Mutating a helical minibinder against a Psychromonas DUF2132 protein

The starting design was a 93-residue minibinder that laid two helices against a DUF2132 domain-containing protein from Psychromonas. All structures were predicted, and every effect on binding was computed from them rather than measured.

Target sequence: MTEKKPNNPLYGLKLELLLTEISDHYGWELLSEGMCIDRFQYHTGMKSTAKFLRNNQWAREKVENFYLYQYKNFPYPDNKQLAIPPRDRQIPSDQKTDKPADITEESIVQLDKASKLRIYKTVSSTIKQHTSEPAYDPSNPWGIK

Starting binder sequence: VSEREFRRVKRMIRVILSLIRDMRNDLRDLAKILRRAMGSGDPRERRELLEQALDQAEEDIEVFEEDGEGIREMLERIEEFVRRELRRERRRQ

This is the structural model for those sequences.
């Protein structure tokens, strides 16, 4: 039995290549807006960014969701599939990629919602609370601890 | 209006601090591997830990070079912002 995803473009895709594809199309500024990841707006280099994603699963899965449903423009799946890590999902063989979608307020909300479903389940099972990038704190506008 | 520029400066500083925190954590992790290696009495375990330390150190060199250059570039943008604000303050005097 070959559990090869017949239509999941993440299978076998190196993280650095994934990042190259989306950054070539959108540019890092739009990626930062589209995923709400400030590290991308001030992107320092591919090795640093890839390491950040490897060490921060919430961010990696958000990028993988963006690749599938924004960049490759697959329809968002049901909640059963959203609960599975993006690279392990089964994409129906009758779904085809399309032109990368524009980043809009609606797409940002959709991505966040889909990504939070996965993050919420992970936090519940691992008892580790790491949010996305720290929220703005008026008492500490610089983020210094 | 300089409010948009100031928000960008605040964001850049937050990113710089995040990068510095990651560097600190990376060095702490390397130090842990080295302490385990030097404390191991088993030659095979010590060799494996030293190989892990080498791999970590090689990656850290590459990542820190990228991050260091990025931090420098962001600091140059912050310096430019500060110089512009000082010019604006002089015109108000």
């Amino acid at each position: 039995m070959t559990e090869k995803k017949p239509n999941n473009p993440l299978y076998g895709l190196k993280l650095e290549l994934l990042l190259t594809e989306i950054s070539d199309h959108y540019g890092w500024e739009l990626l930062s807006e589209g995923m709400c990841i400030d590290r991308f707006q001030y992107h320092t280099g591919m090795k640093s960014t890839a390491k950040f994603l490897r060490n921060n699963q919430w961010a990696r899965e958000k990028v993988e969701n963006f690749y599938l449903y924004q960049y490759k423009n697959f329809p968002y799946p049901d909640n059963k599939q959203l609960a599975i890590p993006p690279r392990d999902r089964q994409i129906p063989s009758d779904q085809k990629t399309d032109k990368p979608a524009d980043i809009t307020e609606e797409s940002i909300v959709q991505l966040d919602k889909a990504s939070k479903l996965r993050i919420y389940k992970t936090v519940s099972s691992t008892i580790k609370q790491h949010t996305s990038e720290p929220a703005y704190d008026p008492s500490n506008p610089w983020g210094i601890k | 209006v300089s409010e948009r520029e100031f928000r960008r400066v605040k964001r850049m500083i937050r990113v710089i601090l995040s990068l510095i925190r990651d560097m600190r954590n990376d060095l702490r992790d390397l130090a842990k591997i080295l302490r385990r290696a030097m404390g191991s009495g088993d030659p095979r375990e010590r060799r494996e830990l030293l190989e892990q330390a080498l791999d970590q150190a090689e990656e850290d060199i590459e990542v820190f070079e990228e991050d260091g250059e990025g931090i420098r570039e962001m600091l140059e943008r912050i310096e430019e912002f500060v110089r512009r604000e000082l010019r604006r303050e002089r015109r108000r005097q």

On the binder's first helix, F6, K10, I13 and R14 gathered around target W142, while R11, M12 and V15 rested on target Y42. Binder R14, D22 and D26 formed salt bridges with target D38, R39 and K51, respectively. The second helix offered acidic E59, D60 and E62 to target R54, K51 and K47, with binder V63, E66 and D67 lining the target stretch from T44 to S48. Each variant was made from the template, meaning the best design so far, and all mutations were in the binder.

The first variant, K10M/E66Q, was predicted to be tolerated. Methionine gave up the lysine's contact with target W142. Glutamate had hydrogen-bonded to the backbone of target K47 and S48, whereas glutamine only grazed T44 and G45. Other contacts came and went, and a new hydrogen bond from binder D22 to target N55 may have helped offset the losses. The template stayed as it was.

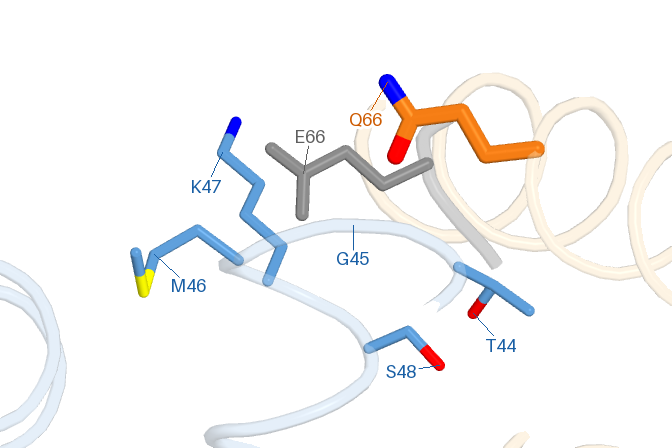
E66Q beside target residues T44 to S48, with the old side chain gray, the new one orange and the target residues blue. Here and below, any dashes link polar atoms that lie close in one sampled model; the text counts only contacts that most of the models share.

L17D/G70L was expected to reduce affinity sharply. Binder L17 had lightly touched target W142, and G70 had just reached target T44. The variant could not be placed reliably on the target, so its contacts were unknown. A charge near the tryptophan or crowding near the threonine could have been responsible.

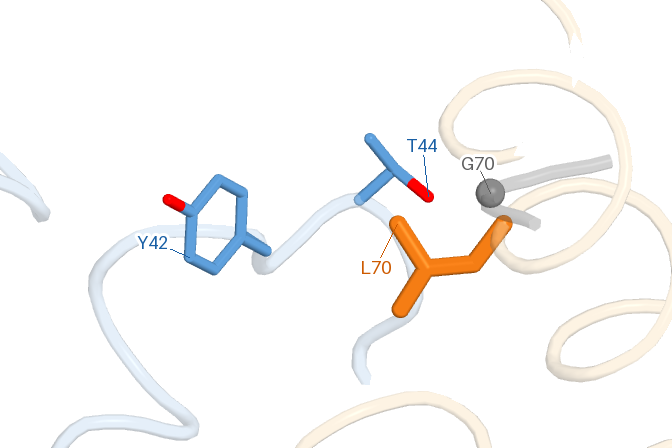
G70L with target Y42 and T44.

F6Y left predicted affinity about the same and was not kept. Phenylalanine had leaned on target W142, while tyrosine found no lasting partner, suggesting that this aromatic contact contributed little.

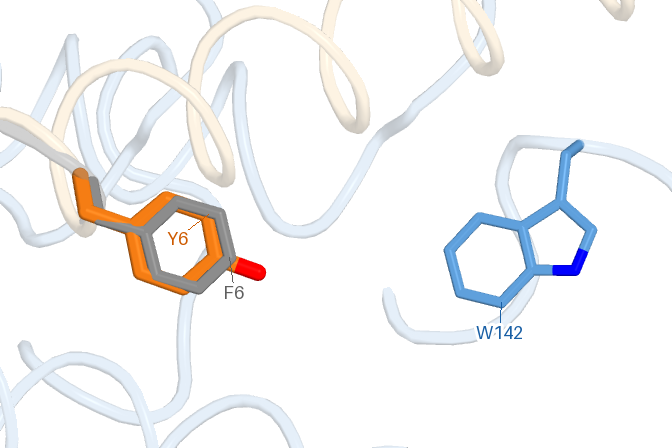
F6Y with target W142.

M38R was predicted to be neutral. Neither side chain engaged the target consistently. Elsewhere, binder F6 left target W142 and binder E59 lost its salt bridge to target R54, at no evident cost. The template kept its methionine.

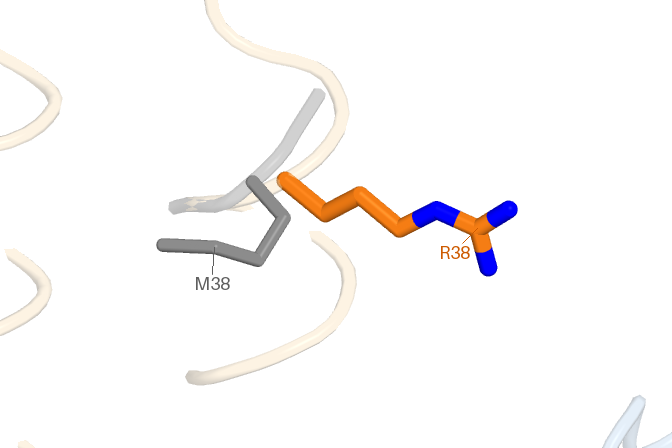
M38R, with the old binder overlaid on the new pose and no target residue near enough to draw.

With V63Q, predicted affinity decreased steeply. Valine had nestled against target K47 and S48, and the glutamine variant had no dependable bound arrangement. A short hydrophobic side chain can sit against the carbon stem of a lysine, and a longer, polar one probably fitted this spot poorly.

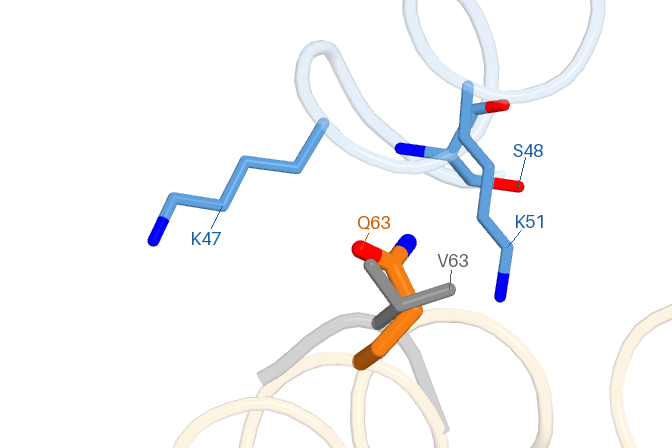
V63Q with target K47, S48 and K51.

L17K/L19E was predicted to diminish binding. Lysine lost the leucine's faint contact with target W142. Glutamate at position 19 still lay against target R39 but formed no salt bridge, so proximity to an opposite charge did not ensure pairing. The binder also shifted, breaking the links from its S18 to target R39 and from its D60 to target K51. Neither mutation could be blamed alone.

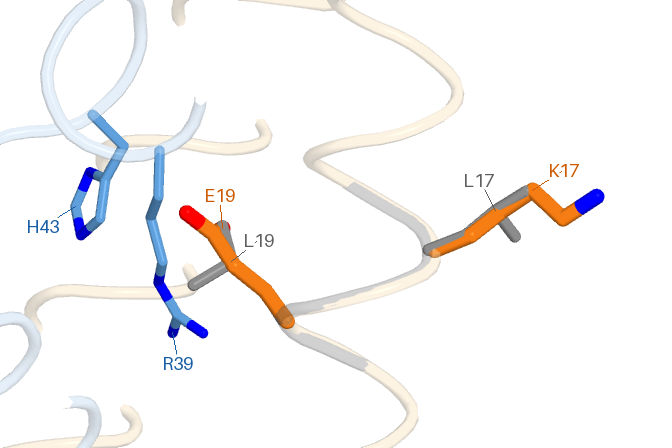
L17K/L19E with target R39 and H43, the old binder overlaid on the new pose.

D67G was expected to reduce affinity. Aspartate had hydrogen-bonded to target T44 and S48, both hydroxyl-bearing residues well suited to a carboxylate. Glycine merely skimmed T44, and the salt bridge from binder D60 to target K51 also disappeared. The missing bonds were the likely cause, although glycine can also loosen a helix.

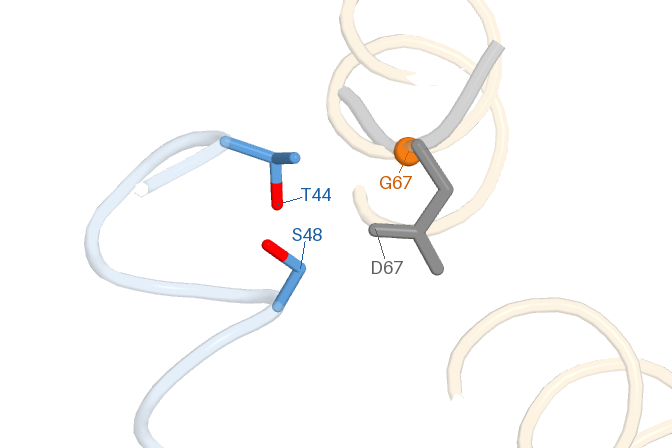
D67G with target T44 and S48.

R14K/L17F made little difference to predicted binding and was not adopted. Lysine preserved the salt bridge to target D38 but not the arginine's packing against W142, and phenylalanine made no persistent contact. In this pairing, a positive charge seemed sufficient at position 14.

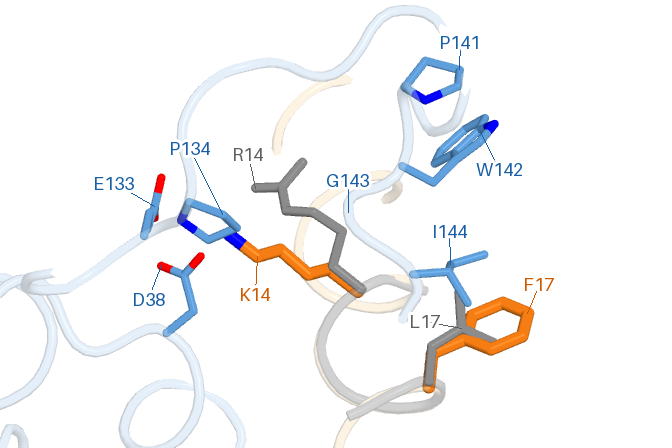
R14K/L17F with target D38, E133, P134 and P141 to I144.

Q56D was predicted to boost binding and became the template. Glutamine had only brushed target K51, and aspartate made no stable contact of its own, but binder E59 gained a salt bridge to that lysine. The benefit may therefore have been indirect, with extra negative charge helping to hold the lysine among the binder's acidic residues.

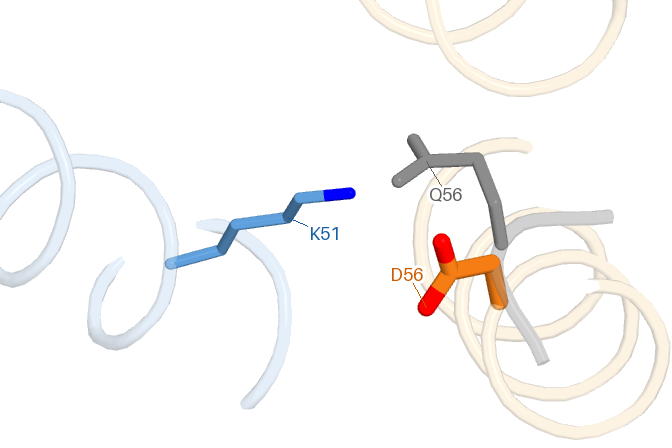
Q56D with target K51.

Predicted affinity decreased with K10V/R11M/D67Q. In the new template, binder K10 hydrogen-bonded to target Y136 and lay against W142, and valine did neither. Methionine at 11 retained packing with target D38 and Y42 but surrendered the salt bridge to D38 and the hydrogen bond to Q41. Glutamine at 67 bonded to target S48 but no longer to T44. Polar contacts were lost at every site, so the cost could not be assigned to one.

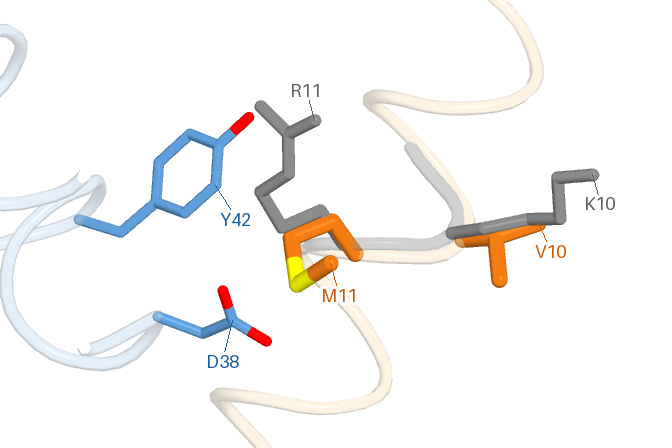
K10V/R11M with target D38 and Y42, the old binder overlaid on the new pose.

K10R/R11K was expected to enhance affinity, and both mutations joined Q56D in the template. Lysine at 11 reproduced the arginine's interactions with target D38, Q41 and Y42, combining a carbon stem for packing with a charged tip. Arginine at 10 held neither of the former contacts with target Y136 and W142. The contacts did not explain the gain.

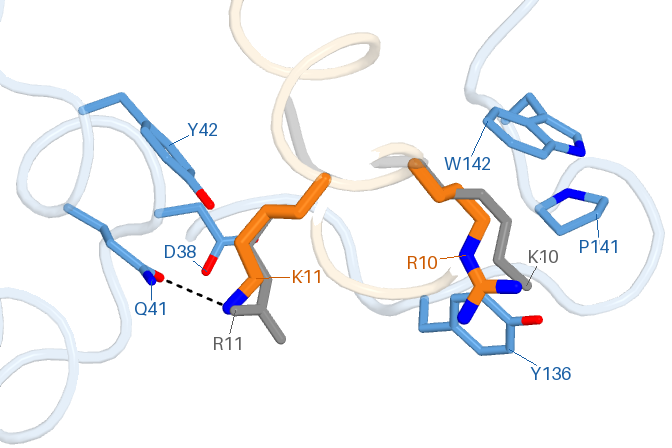
K10R/R11K with target D38, Q41, Y42, Y136, P141 and W142.

E66R was predicted to be severely damaging. Glutamate had hydrogen-bonded to the backbone of target M46, K47 and S48, at the start of a helix, where exposed amide groups welcome a negative charge. Arginine, longer and positive, was presumably a poor match and only grazed target T44 and G45. Binder K11 and E59 also lost their bonds to target Q41 and R54, and new contacts elsewhere did not compensate.

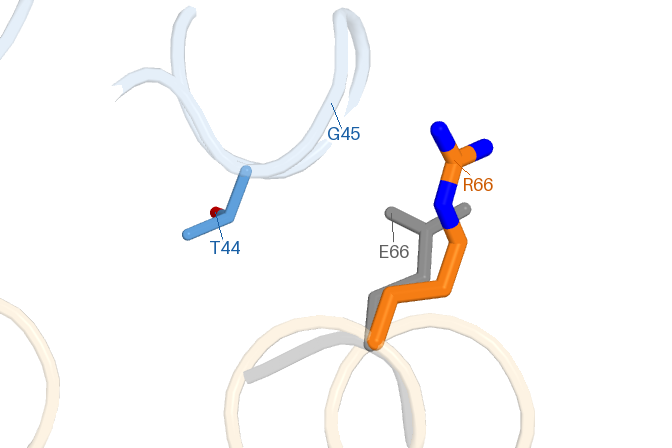
E66R with target T44 and G45, the old binder overlaid on the new pose.

F6Y, tried on the updated template, was again predicted to be tolerated and was not retained. This time neither ring held a contact with the target, consistent with a peripheral role for position 6.

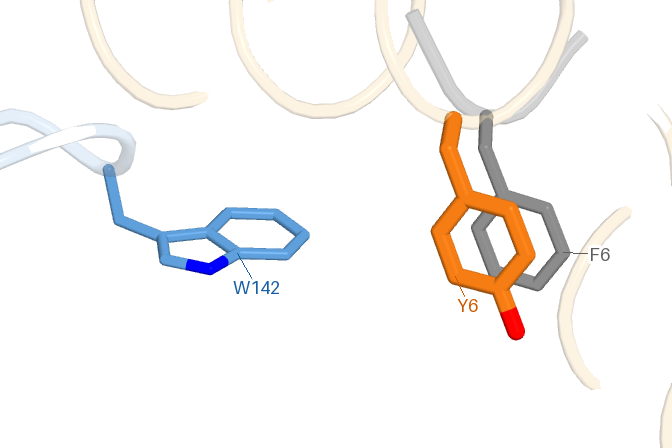
F6Y on the updated template, with target W142.

I13F left predicted affinity essentially unchanged. Phenylalanine reached target W142, which isoleucine did not reliably touch in this template, and binder R14 gained a hydrogen bond to the backbone of target P141. Extra contact with this loop apparently added little, and the template kept I13.

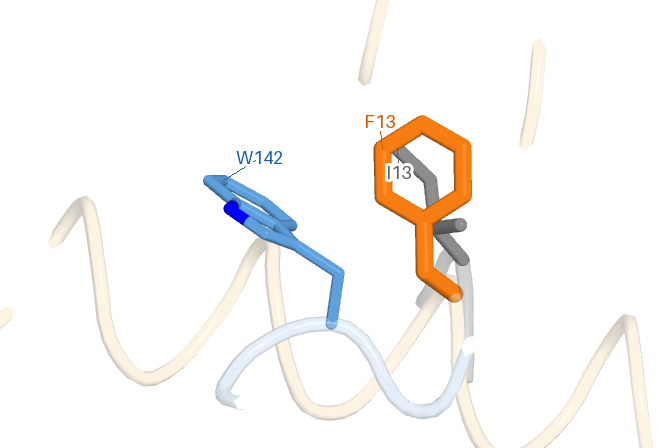
I13F with target W142.

K11I/V15N/D60W was predicted to diminish binding greatly. Isoleucine still rested on target D38 and Y42 but lacked the lysine's bonds to D38 and Q41. Valine at 15 had spanned target D38, R39 and Y42, whereas asparagine met only R39. Tryptophan forfeited the aspartate's salt bridge to target K51, and binder E59 let go of that lysine too. The damage was plausibly shared between both helices.

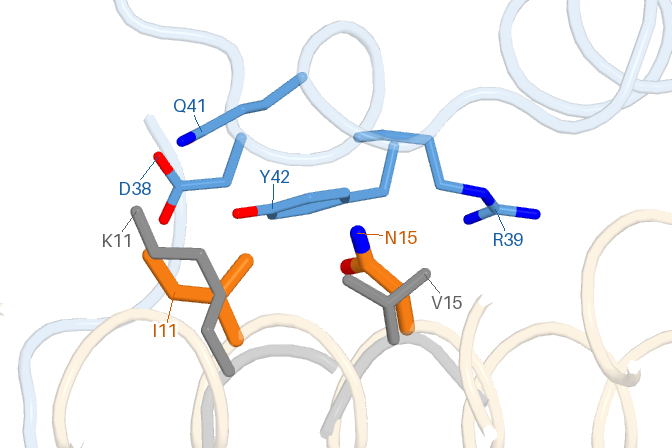
K11I/V15N with target D38, R39, Q41 and Y42.

For V63N, predicted affinity decreased drastically. Valine had fitted against target K47, S48 and K51, while asparagine scarcely reached the lysines. Binder K11 lost its bond to target Q41, and binder E59 parted from target K51. Since asparagine is close to valine in size and glutamine had also fared badly, hydrophobic character or branched shape seemed to matter beyond length alone.

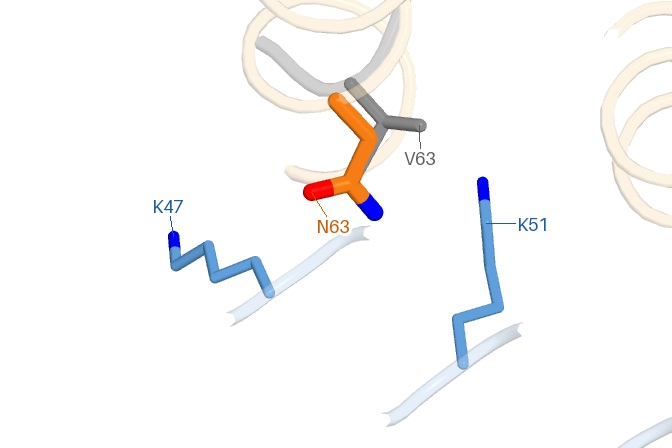
V63N with target K47 and K51, the old binder overlaid on the new pose.

E66Y was expected to reduce affinity by a wide margin. Tyrosine lost the backbone hydrogen bonds to target M46, K47 and S48 and made only glancing contact with T44, while binder K11 lost its bond to target Q41. Glutamine had earlier been tolerated alongside K10M without such backbone bonds, so bulk probably contributed to the poor showing of both tyrosine and arginine.

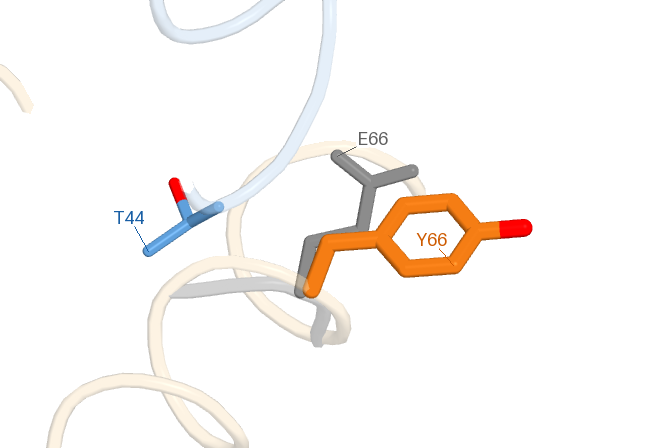
E66Y with target T44, the old binder overlaid on the new pose.

D26N/E65G/E73R was predicted to be advantageous and was carried forward. Asparagine at 26 exchanged a salt bridge with target K51 for packing against it. Position 65 had no regular partner before or after, and arginine at 73 just reached target H43 and T44, where glutamate had made no lasting contact. These changes did not account for the gain, and no mutation could be credited separately.

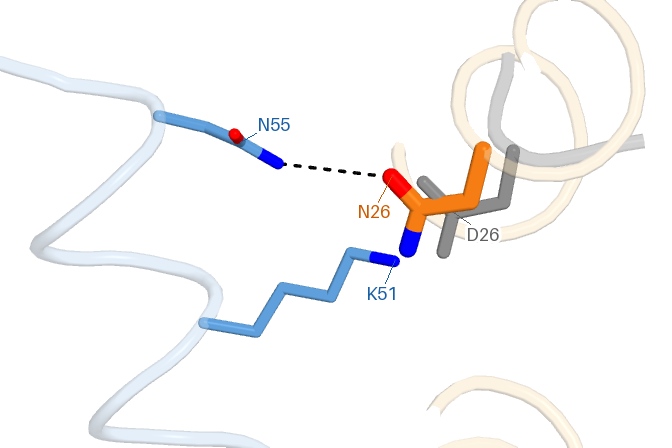
D26N with target K51 and N55.

That variant was the best design overall. It carried K10R/R11K/D26N/Q56D/E65G/E73R, and its predicted binding was far better than that of the starting design, with a confidently modelled interface.

Final binder sequence: VSEREFRRVRKMIRVILSLIRDMRNNLRDLAKILRRAMGSGDPRERRELLEQALDDAEEDIEVFGEDGEGIRRMLERIEEFVRRELRRERRRQ

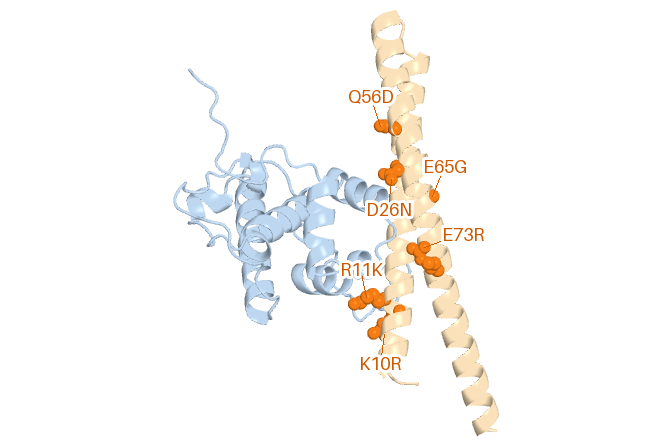
The final complex, with the target pale blue, the binder pale orange and side chains that differ from the start as orange spheres.

Against this target, the predictions favored an acidic second helix built around a small hydrophobic residue. Binder V63 belonged against target K47, S48 and K51, with binder E59, D60 and E62 pairing with the target's positive charges and D56 lending support nearby. Binder E66 suited the backbone of target M46 to S48, and binder D67 suited target T44 and S48. On the first helix, the favored designs kept a positive residue at 11 for target D38 and Q41, hydrophobic M12 and V15 on target Y42, and S18 and D22 on target R39, although none of these was tested alone. Contacts with target W142 could be gained or lost with little predicted effect. The clearest things to avoid were polar amides at binder position 63, bulky side chains at 66 and glycine at 67.